# Mutations in a minibinder against a Butyrivibrio DUF4279 protein

The target is a DUF4279 domain-containing protein from unclassified Butyrivibrio.

Target sequence: MKEVLMISGDIVFKIVDNVEIKVDTINGIDPTKLVKRGEIKKFGRESKNLWSHVEHFNNNNEFELHFLEMLTKLCENPENVHQLMETYEYVGITIYIRSDYGQIGWEFSPEMISMIAALGCEVSIDILSGGMVLDN

Starting binder sequence: SSKFLNLLTPREQKKAEEATRRALASYDPDLELFAVKFVRSMVEKQIEKKGLPASVKEQMDRFFDTVESLVN

Folding the sequences together gives this model.
Amino acid sequence: MKEVLMISGDIVFKIVDNVEIKVDTINGIDPTKLVKRGEIKKFGRESKNLWSHVEHFNNNNEFELHFLEMLTKLCENPENVHQLMETYEYVGITIYIRSDYGQIGWEFSPEMISMIAALGCEVSIDILSGGMVLDN
Amino acid sequence: SSKFLNLLTPREQKKAEEATRRALASYDPDLELFAVKFVRSMVEKQIEKKGLPASVKEQMDRFFDTVESLVN
């Protein structure tokens, strides 16, 4: 029963632009991944510059903990995030959710919702579900 | 094409192919890793369901560990 609700994945804070991204650390968050424009070329197209910080989670509790932590750091000085949003083409959070099962769930607490609203950045959710059904 | 993909049901193969195609088109290594982990999990579940030997699980783990390292 609890396995049906179990999720895993990554929470990613991203900055994307064709121009150089001149960011080292933002509110104590270091990048875990940096991609330069053109470094990845596929299907006749080039990648953009990418600055990202990735937090992995293995279950719903880790999702809640890691997402609250990321939001709290960003909200310590939301003006820094707003300045990035004014400077670069894309600044946002993508939550990648994976499950083997078709019925999955997660929660956004009122605290999370308030912090997302204060940041004003996009929060995108990307889901890959295997579609399995519990026999029991 | 991978020998591990053949363990999947036709529906699972379609999901794996769609996730892979989307990831390869994206220029986003986070999406690539996400797709690889998704496919790995489906293959792992089929190995368990079919009762395949531990040696198959070990081969699968080595393969996906390598692929995850390359896309990460």

All structures and binding outcomes here are computed predictions, and none has been measured.

## 1. A19->I

A19, in the binder's second helix, packs against target L128. Following A19->I, predicted affinity decreases relative to the starting design. The variant has no reliably modelled binding mode; a branched side chain may be too bulky where alanine already meets the target strand.

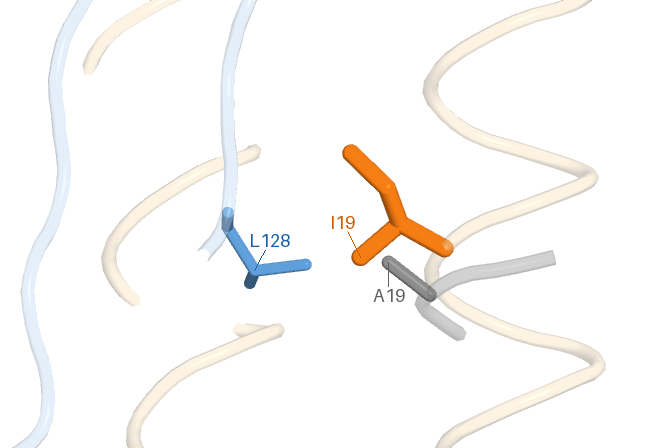
A19->I beside target L128, with the old side chain gray, the new one orange and target residues blue. The close-ups each come from a single predicted structure, whose polar contacts are dashed; some don't hold up in repeat predictions, and the text doesn't count them.

## 2. F38->W

F38, in the binder's third helix, lies against target R98, L128, S129 and G130. Where F38->W is made, computed affinity slips. The complex cannot be modelled with confidence, and the larger indole may not fit a site that suits a phenyl ring.

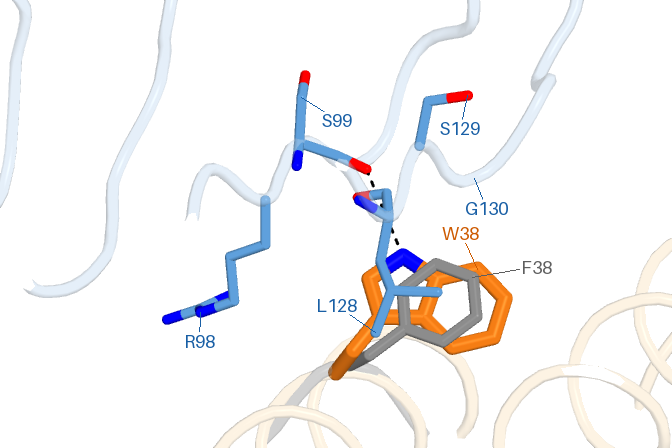
F38->W with target R98, S99, L128, S129 and G130.

## 3. V71->I

V71, in the binder's fourth helix, makes no stable target contact. V71->I is a probable improvement in predicted binding, and the variant becomes the current lead. I71 only grazes target K33, which does little to explain the gain.

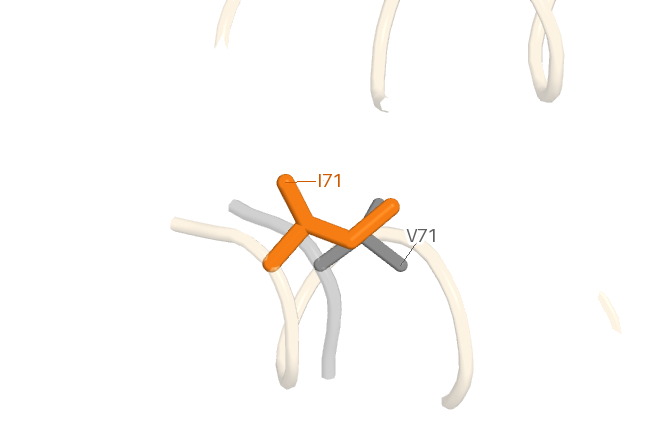
V71->I, with no target residue near enough to be drawn.

## 4. L24->G + Y27->H + S41->K

Binder L24 brushes target K42. Y27, in the following loop, hydrogen-bonds to the K42 backbone and packs on target K42, R45, E46 and S47, while binder S41 hydrogen-bonds to target D100. When all three mutations are introduced, the predicted complex is much weaker than the current lead's. No dependable model emerges. Glycine could destabilize the second helix and lysine could crowd D100, but the effects cannot be separated.

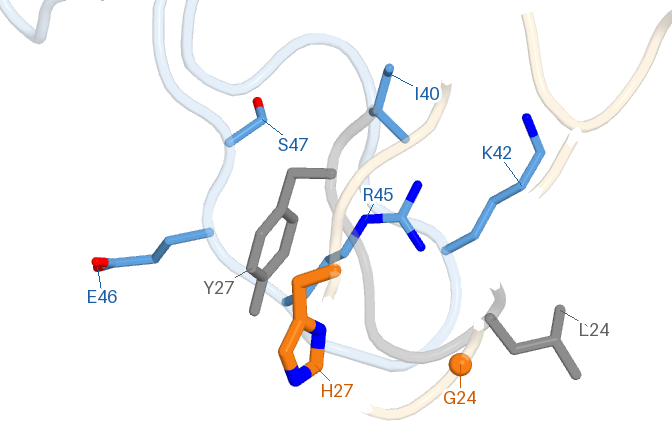
Y27->H and L24->G with target I40, K42, R45, E46 and S47.

## 5. A23->L

A23, in the binder's second helix, has no persistent contact with the target. A23->L sharply impairs predicted binding. The binder's placement becomes uncertain, so the contacts offer no explanation. Leucine may lack room, either within the binder or near target F43.

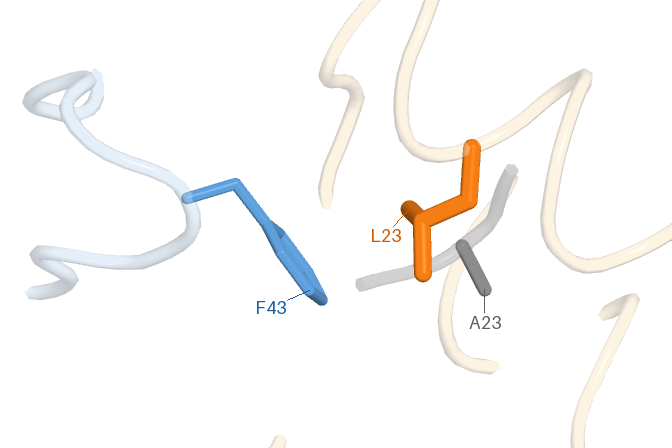
A23->L near target F43.

## 6. A23->L + D28->E + N72->L

Alongside A23, this variant changes binder loop residue D28, which forms a salt bridge with target K14, and terminal N72, which skims target K33. Introduced into the current lead, the set produces a large loss in predicted binding. Again no reliable complex is obtained. A23->L alone is similarly damaging, so little can be concluded about the other two mutations.

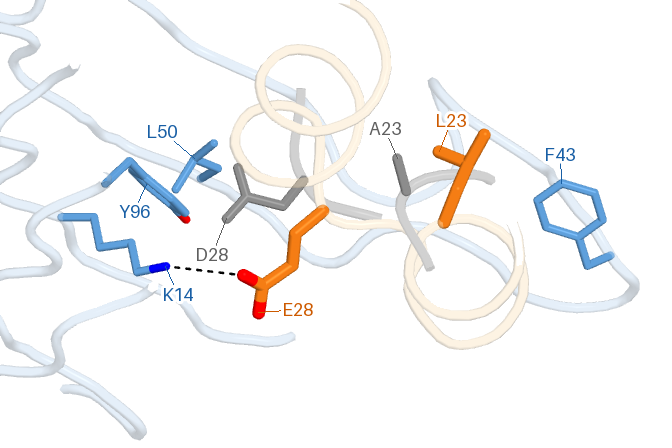
D28->E and A23->L with target K14, F43, L50 and Y96.

## 7. D30->F

D30, early in the binder's third helix, packs on target V12 and Y96 and hydrogen-bonds to target S52. Following D30->F, predicted affinity increases greatly, making this the current lead. F30 packs against target V12, K14, K33, L50, V54 and Y96, and binder D28 gains contact with Y96. This patch of strands offers aliphatic side chains, a tyrosine ring and lysine methylenes. Covering them with a phenyl ring, with no carboxylate to desolvate, probably outweighs the lost hydrogen bond.

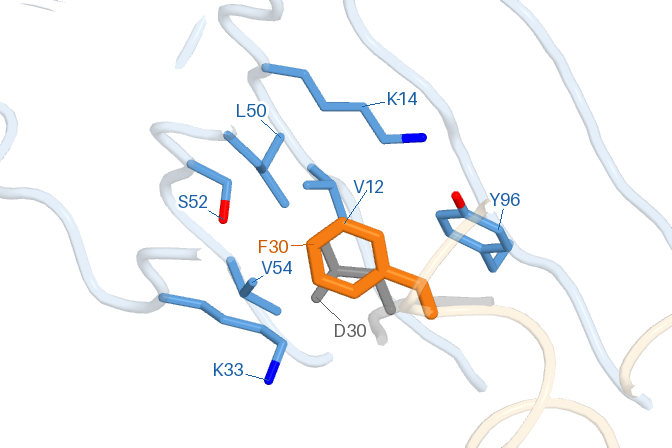
D30->F among target V12, K14, K33, L50, S52, V54 and Y96.

## 8. K45->R

K45, further along the binder's third helix, rests on target loop residues D100 and M132. Where K45->R is made, computed affinity is essentially preserved, and the mutation is not retained. R45 keeps both contacts and adds a salt bridge to D100. Lysine carries the same charge, which may leave little to gain.

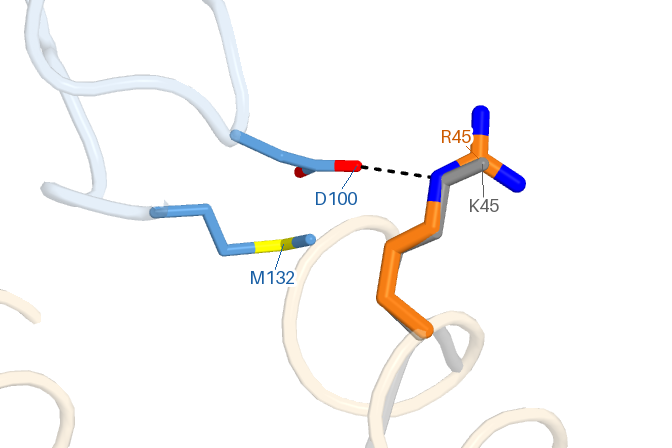
K45->R with target D100 and M132.

## 9. R22->T + A25->V + F30->N

Binder R22 forms a salt bridge with target D126, A25 lightly touches target F43, and F30 covers the patch around target V12 and Y96. The combination is a probable, and large, impairment of predicted binding.

T22 loses the salt bridge, and V25 merely brushes target K42 and F43. N30 keeps only V12 packing and forms a hydrogen bond to target S52, much like the original aspartate. Binder D28 loses Y96 and K45 loses M132, although K45 gains a salt bridge to target D100 and I71 a backbone hydrogen bond to target K33. Given variant 7, removing the ring probably contributes, but its share is not isolated.

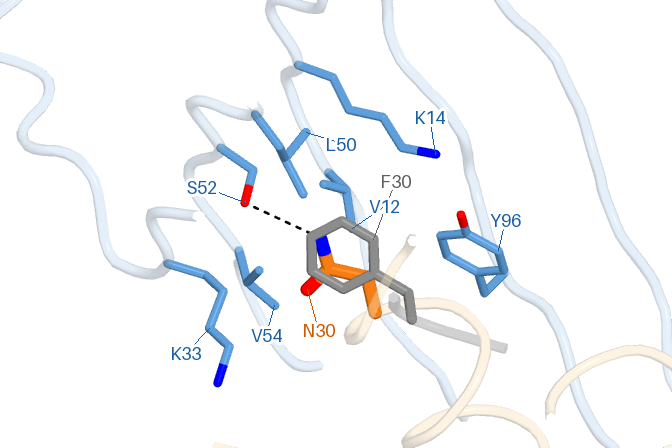
F30->N among target V12, K14, K33, L50, S52, V54 and Y96.

## 10. A35->R

A35, in the binder's third helix, makes marginal contact with target L128. When A35->R is introduced, the complex is predicted to be far weaker. No trustworthy arrangement is found. Target D126 is nearby, but a long, charged side chain probably cannot be accommodated beside L128.

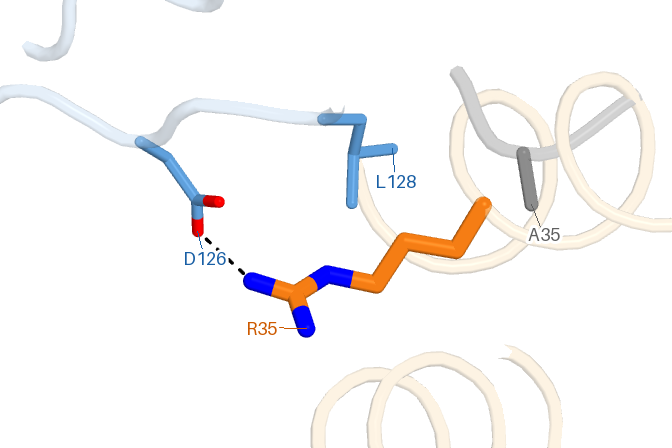
A35->R near target D126 and L128.

## 11. F34->H

Binder F34 packs across two target strands, touching Y96, I97, R98, D126, I127 and L128. F34->H improves predicted binding and is carried forward. H34 still packs on Y96, I97, R98 and L128, and adds hydrogen bonds to R98 and to both the side chain and backbone of D126. Binder P29 loses contact with target V35. Imidazole likely suits this partly charged site because it remains a flat ring while satisfying polar groups that phenylalanine cannot.

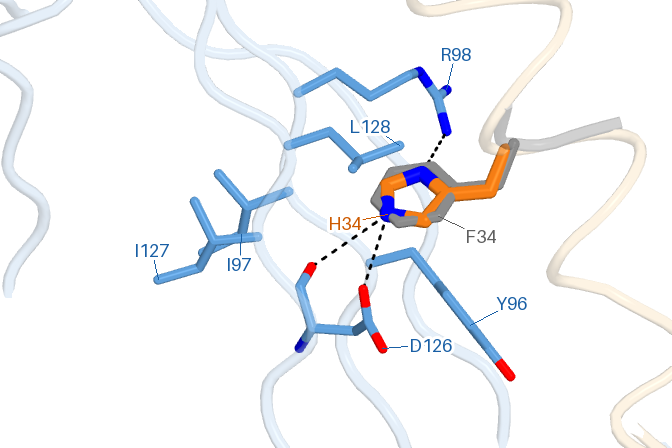
F34->H with target Y96, I97, R98, D126, I127 and L128.

## 12. Y27->F + E32->K + N72->K

In the current lead, Y27 packs on and hydrogen-bonds to target R45, E32 forms a salt bridge with target K42, and N72 grazes target K33. Together, the mutations produce no net change in predicted binding and are not kept.

F27 spreads over target I40, K41, K42, R45, E46 and S47, whereas neither new lysine holds a target contact. Binder P29 regains target V35, and binder K37 is no longer close to the like charge of target R98. Gains may offset the lost polar bonds, or these contacts may simply matter little.

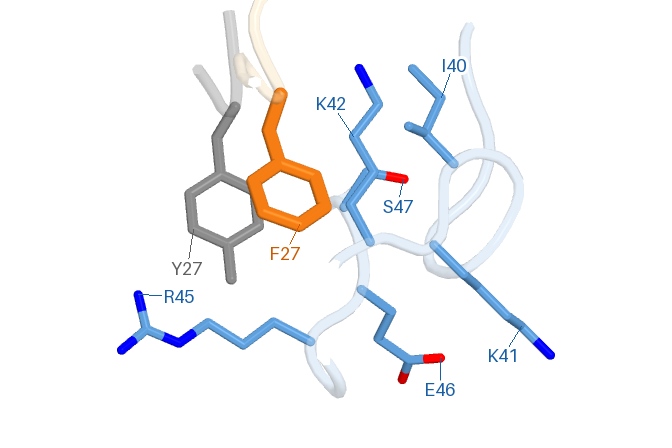
Y27->F with target I40, K41, K42, R45, E46 and S47.

## 13. P10->E + P29->M + M42->L

Binder P10 has no lasting target contact, P29 packs on target I40 and L50, and the backbone of binder M42 hydrogen-bonds to target D100. With the current lead as reference, predicted affinity decreases steeply after these mutations. The complex is too uncertain to inspect, and no single change can be held responsible.

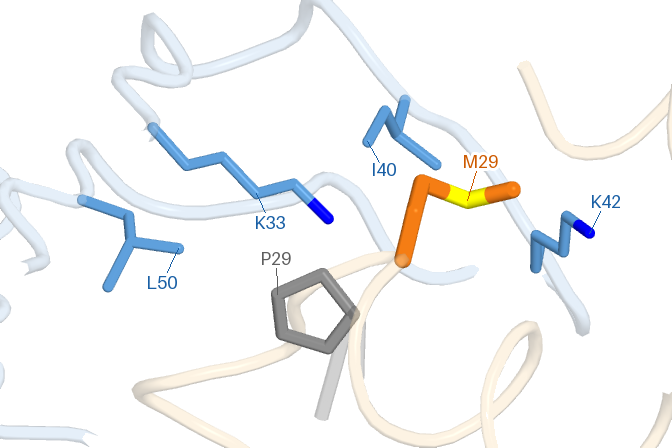
P29->M with target K33, I40, K42 and L50.

## 14. Y27->G + P29->M + K45->R

Binder Y27 engages target R45, P29 sits against target I40 and L50, and binder K45 contacts target D100 and M132. Where these mutations are made, computed affinity climbs, and all three enter the current lead.

G27 makes no stable contact, M29 packs on target K33, and binder R45 adds a salt bridge to D100. Binder D28 loses its hydrogen bond to target Y96, and F30 loses K33. The contacts do not clearly account for the gain. K45->R alone was neutral in an earlier lead, so a more flexible loop may help, though this is untested. M29 is evidently tolerated here, making it unlikely to explain variant 13 by itself.

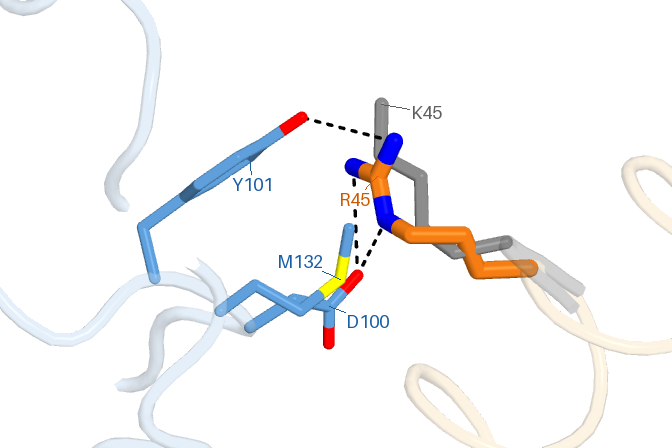
K45->R with target D100, Y101 and M132.

## 15. F38->L

Binder F38 still lies against target R98, L128, S129 and G130. F38->L is a probable impairment of predicted binding. L38 reaches only L128 and S129, and binder K15 loses its hydrogen bond to the S129 backbone. With tryptophan also disfavored, the site appears to need the size and flat shape of phenylalanine.

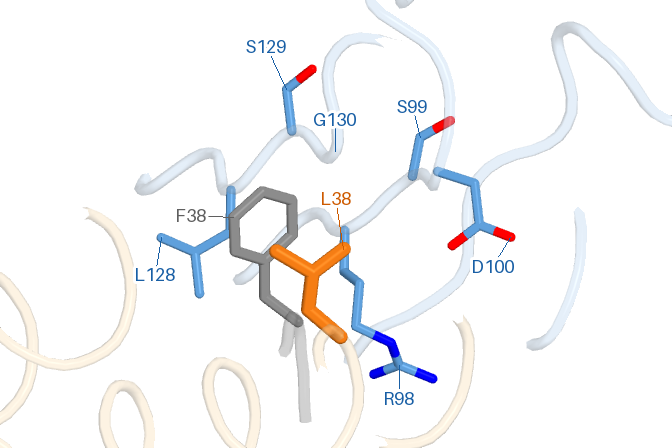
F38->L with target R98, S99, D100, L128, S129 and G130.

## 16. M29->D

Binder M29 packs on target K33. When M29->D is introduced, the predicted complex is about as tight as before, so methionine stays. D29 forms a salt bridge with K33 and binder F30 regains contact with that lysine, but binder D28 loses its salt bridge to target K14. The exchanges plausibly cancel.

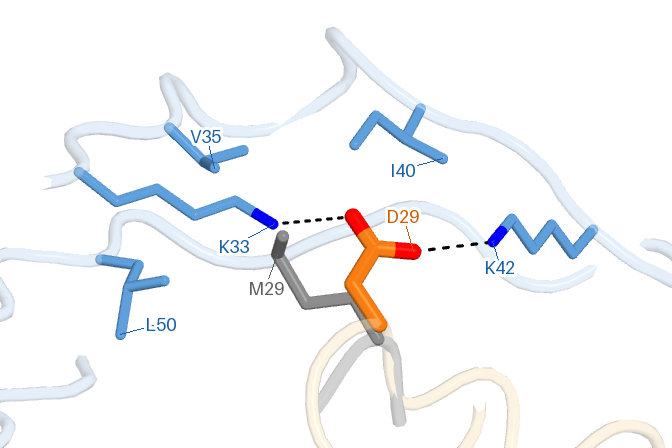
M29->D with target K33, V35, I40, K42 and L50.

## Final design and target preferences

The best design is variant 14, which carries Y27->G + P29->M + D30->F + F34->H + K45->R + V71->I. Its interface is confidently modelled, and its predicted binding is far better than that of the starting design.

Final binder sequence: SSKFLNLLTPREQKKAEEATRRALASGDMFLELHAVKFVRSMVERQIEKKGLPASVKEQMDRFFDTVESLIN

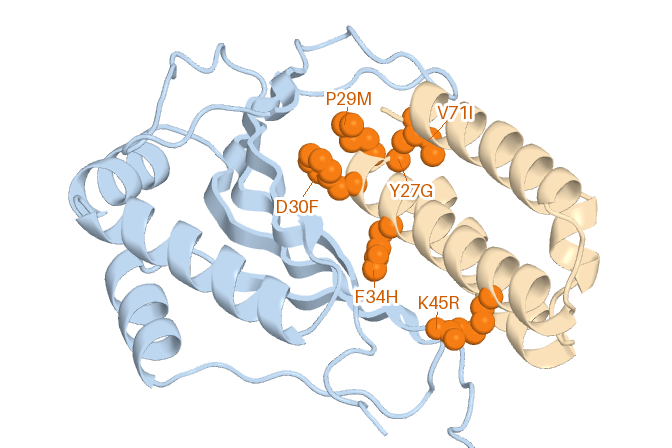
The final complex, with the target pale blue, the binder pale orange and side chains that differ from the start as orange spheres.

The predictions favor three rings along the binder's third helix, each matched to its site. Position 30 prefers phenylalanine to aspartate on the largely nonpolar patch of target V12, L50, V54 and Y96. Position 34 prefers histidine, which both packs and hydrogen-bonds at target R98 and D126. Position 38 prefers phenylalanine to leucine or tryptophan over target R98 and L128 to G130.

Polar contacts surround these rings in the final model: binder K15 with the target S129 backbone, R22 with target D126, D28 with target K14, and S41 and R45 with target D100. Their individual contributions are not established, and added salt bridges at binder positions 29 and 45 bring no clear predicted gain on their own. Position 27 does not need an aromatic residue, and isoleucine is favored over valine at 71 for unclear reasons.

The predictions disfavor a small polar residue at binder position 30 and bulk in place of A19, A23 or A35. Each of these alanines has little or no target contact, yet the larger side chain tried at each lowers predicted binding.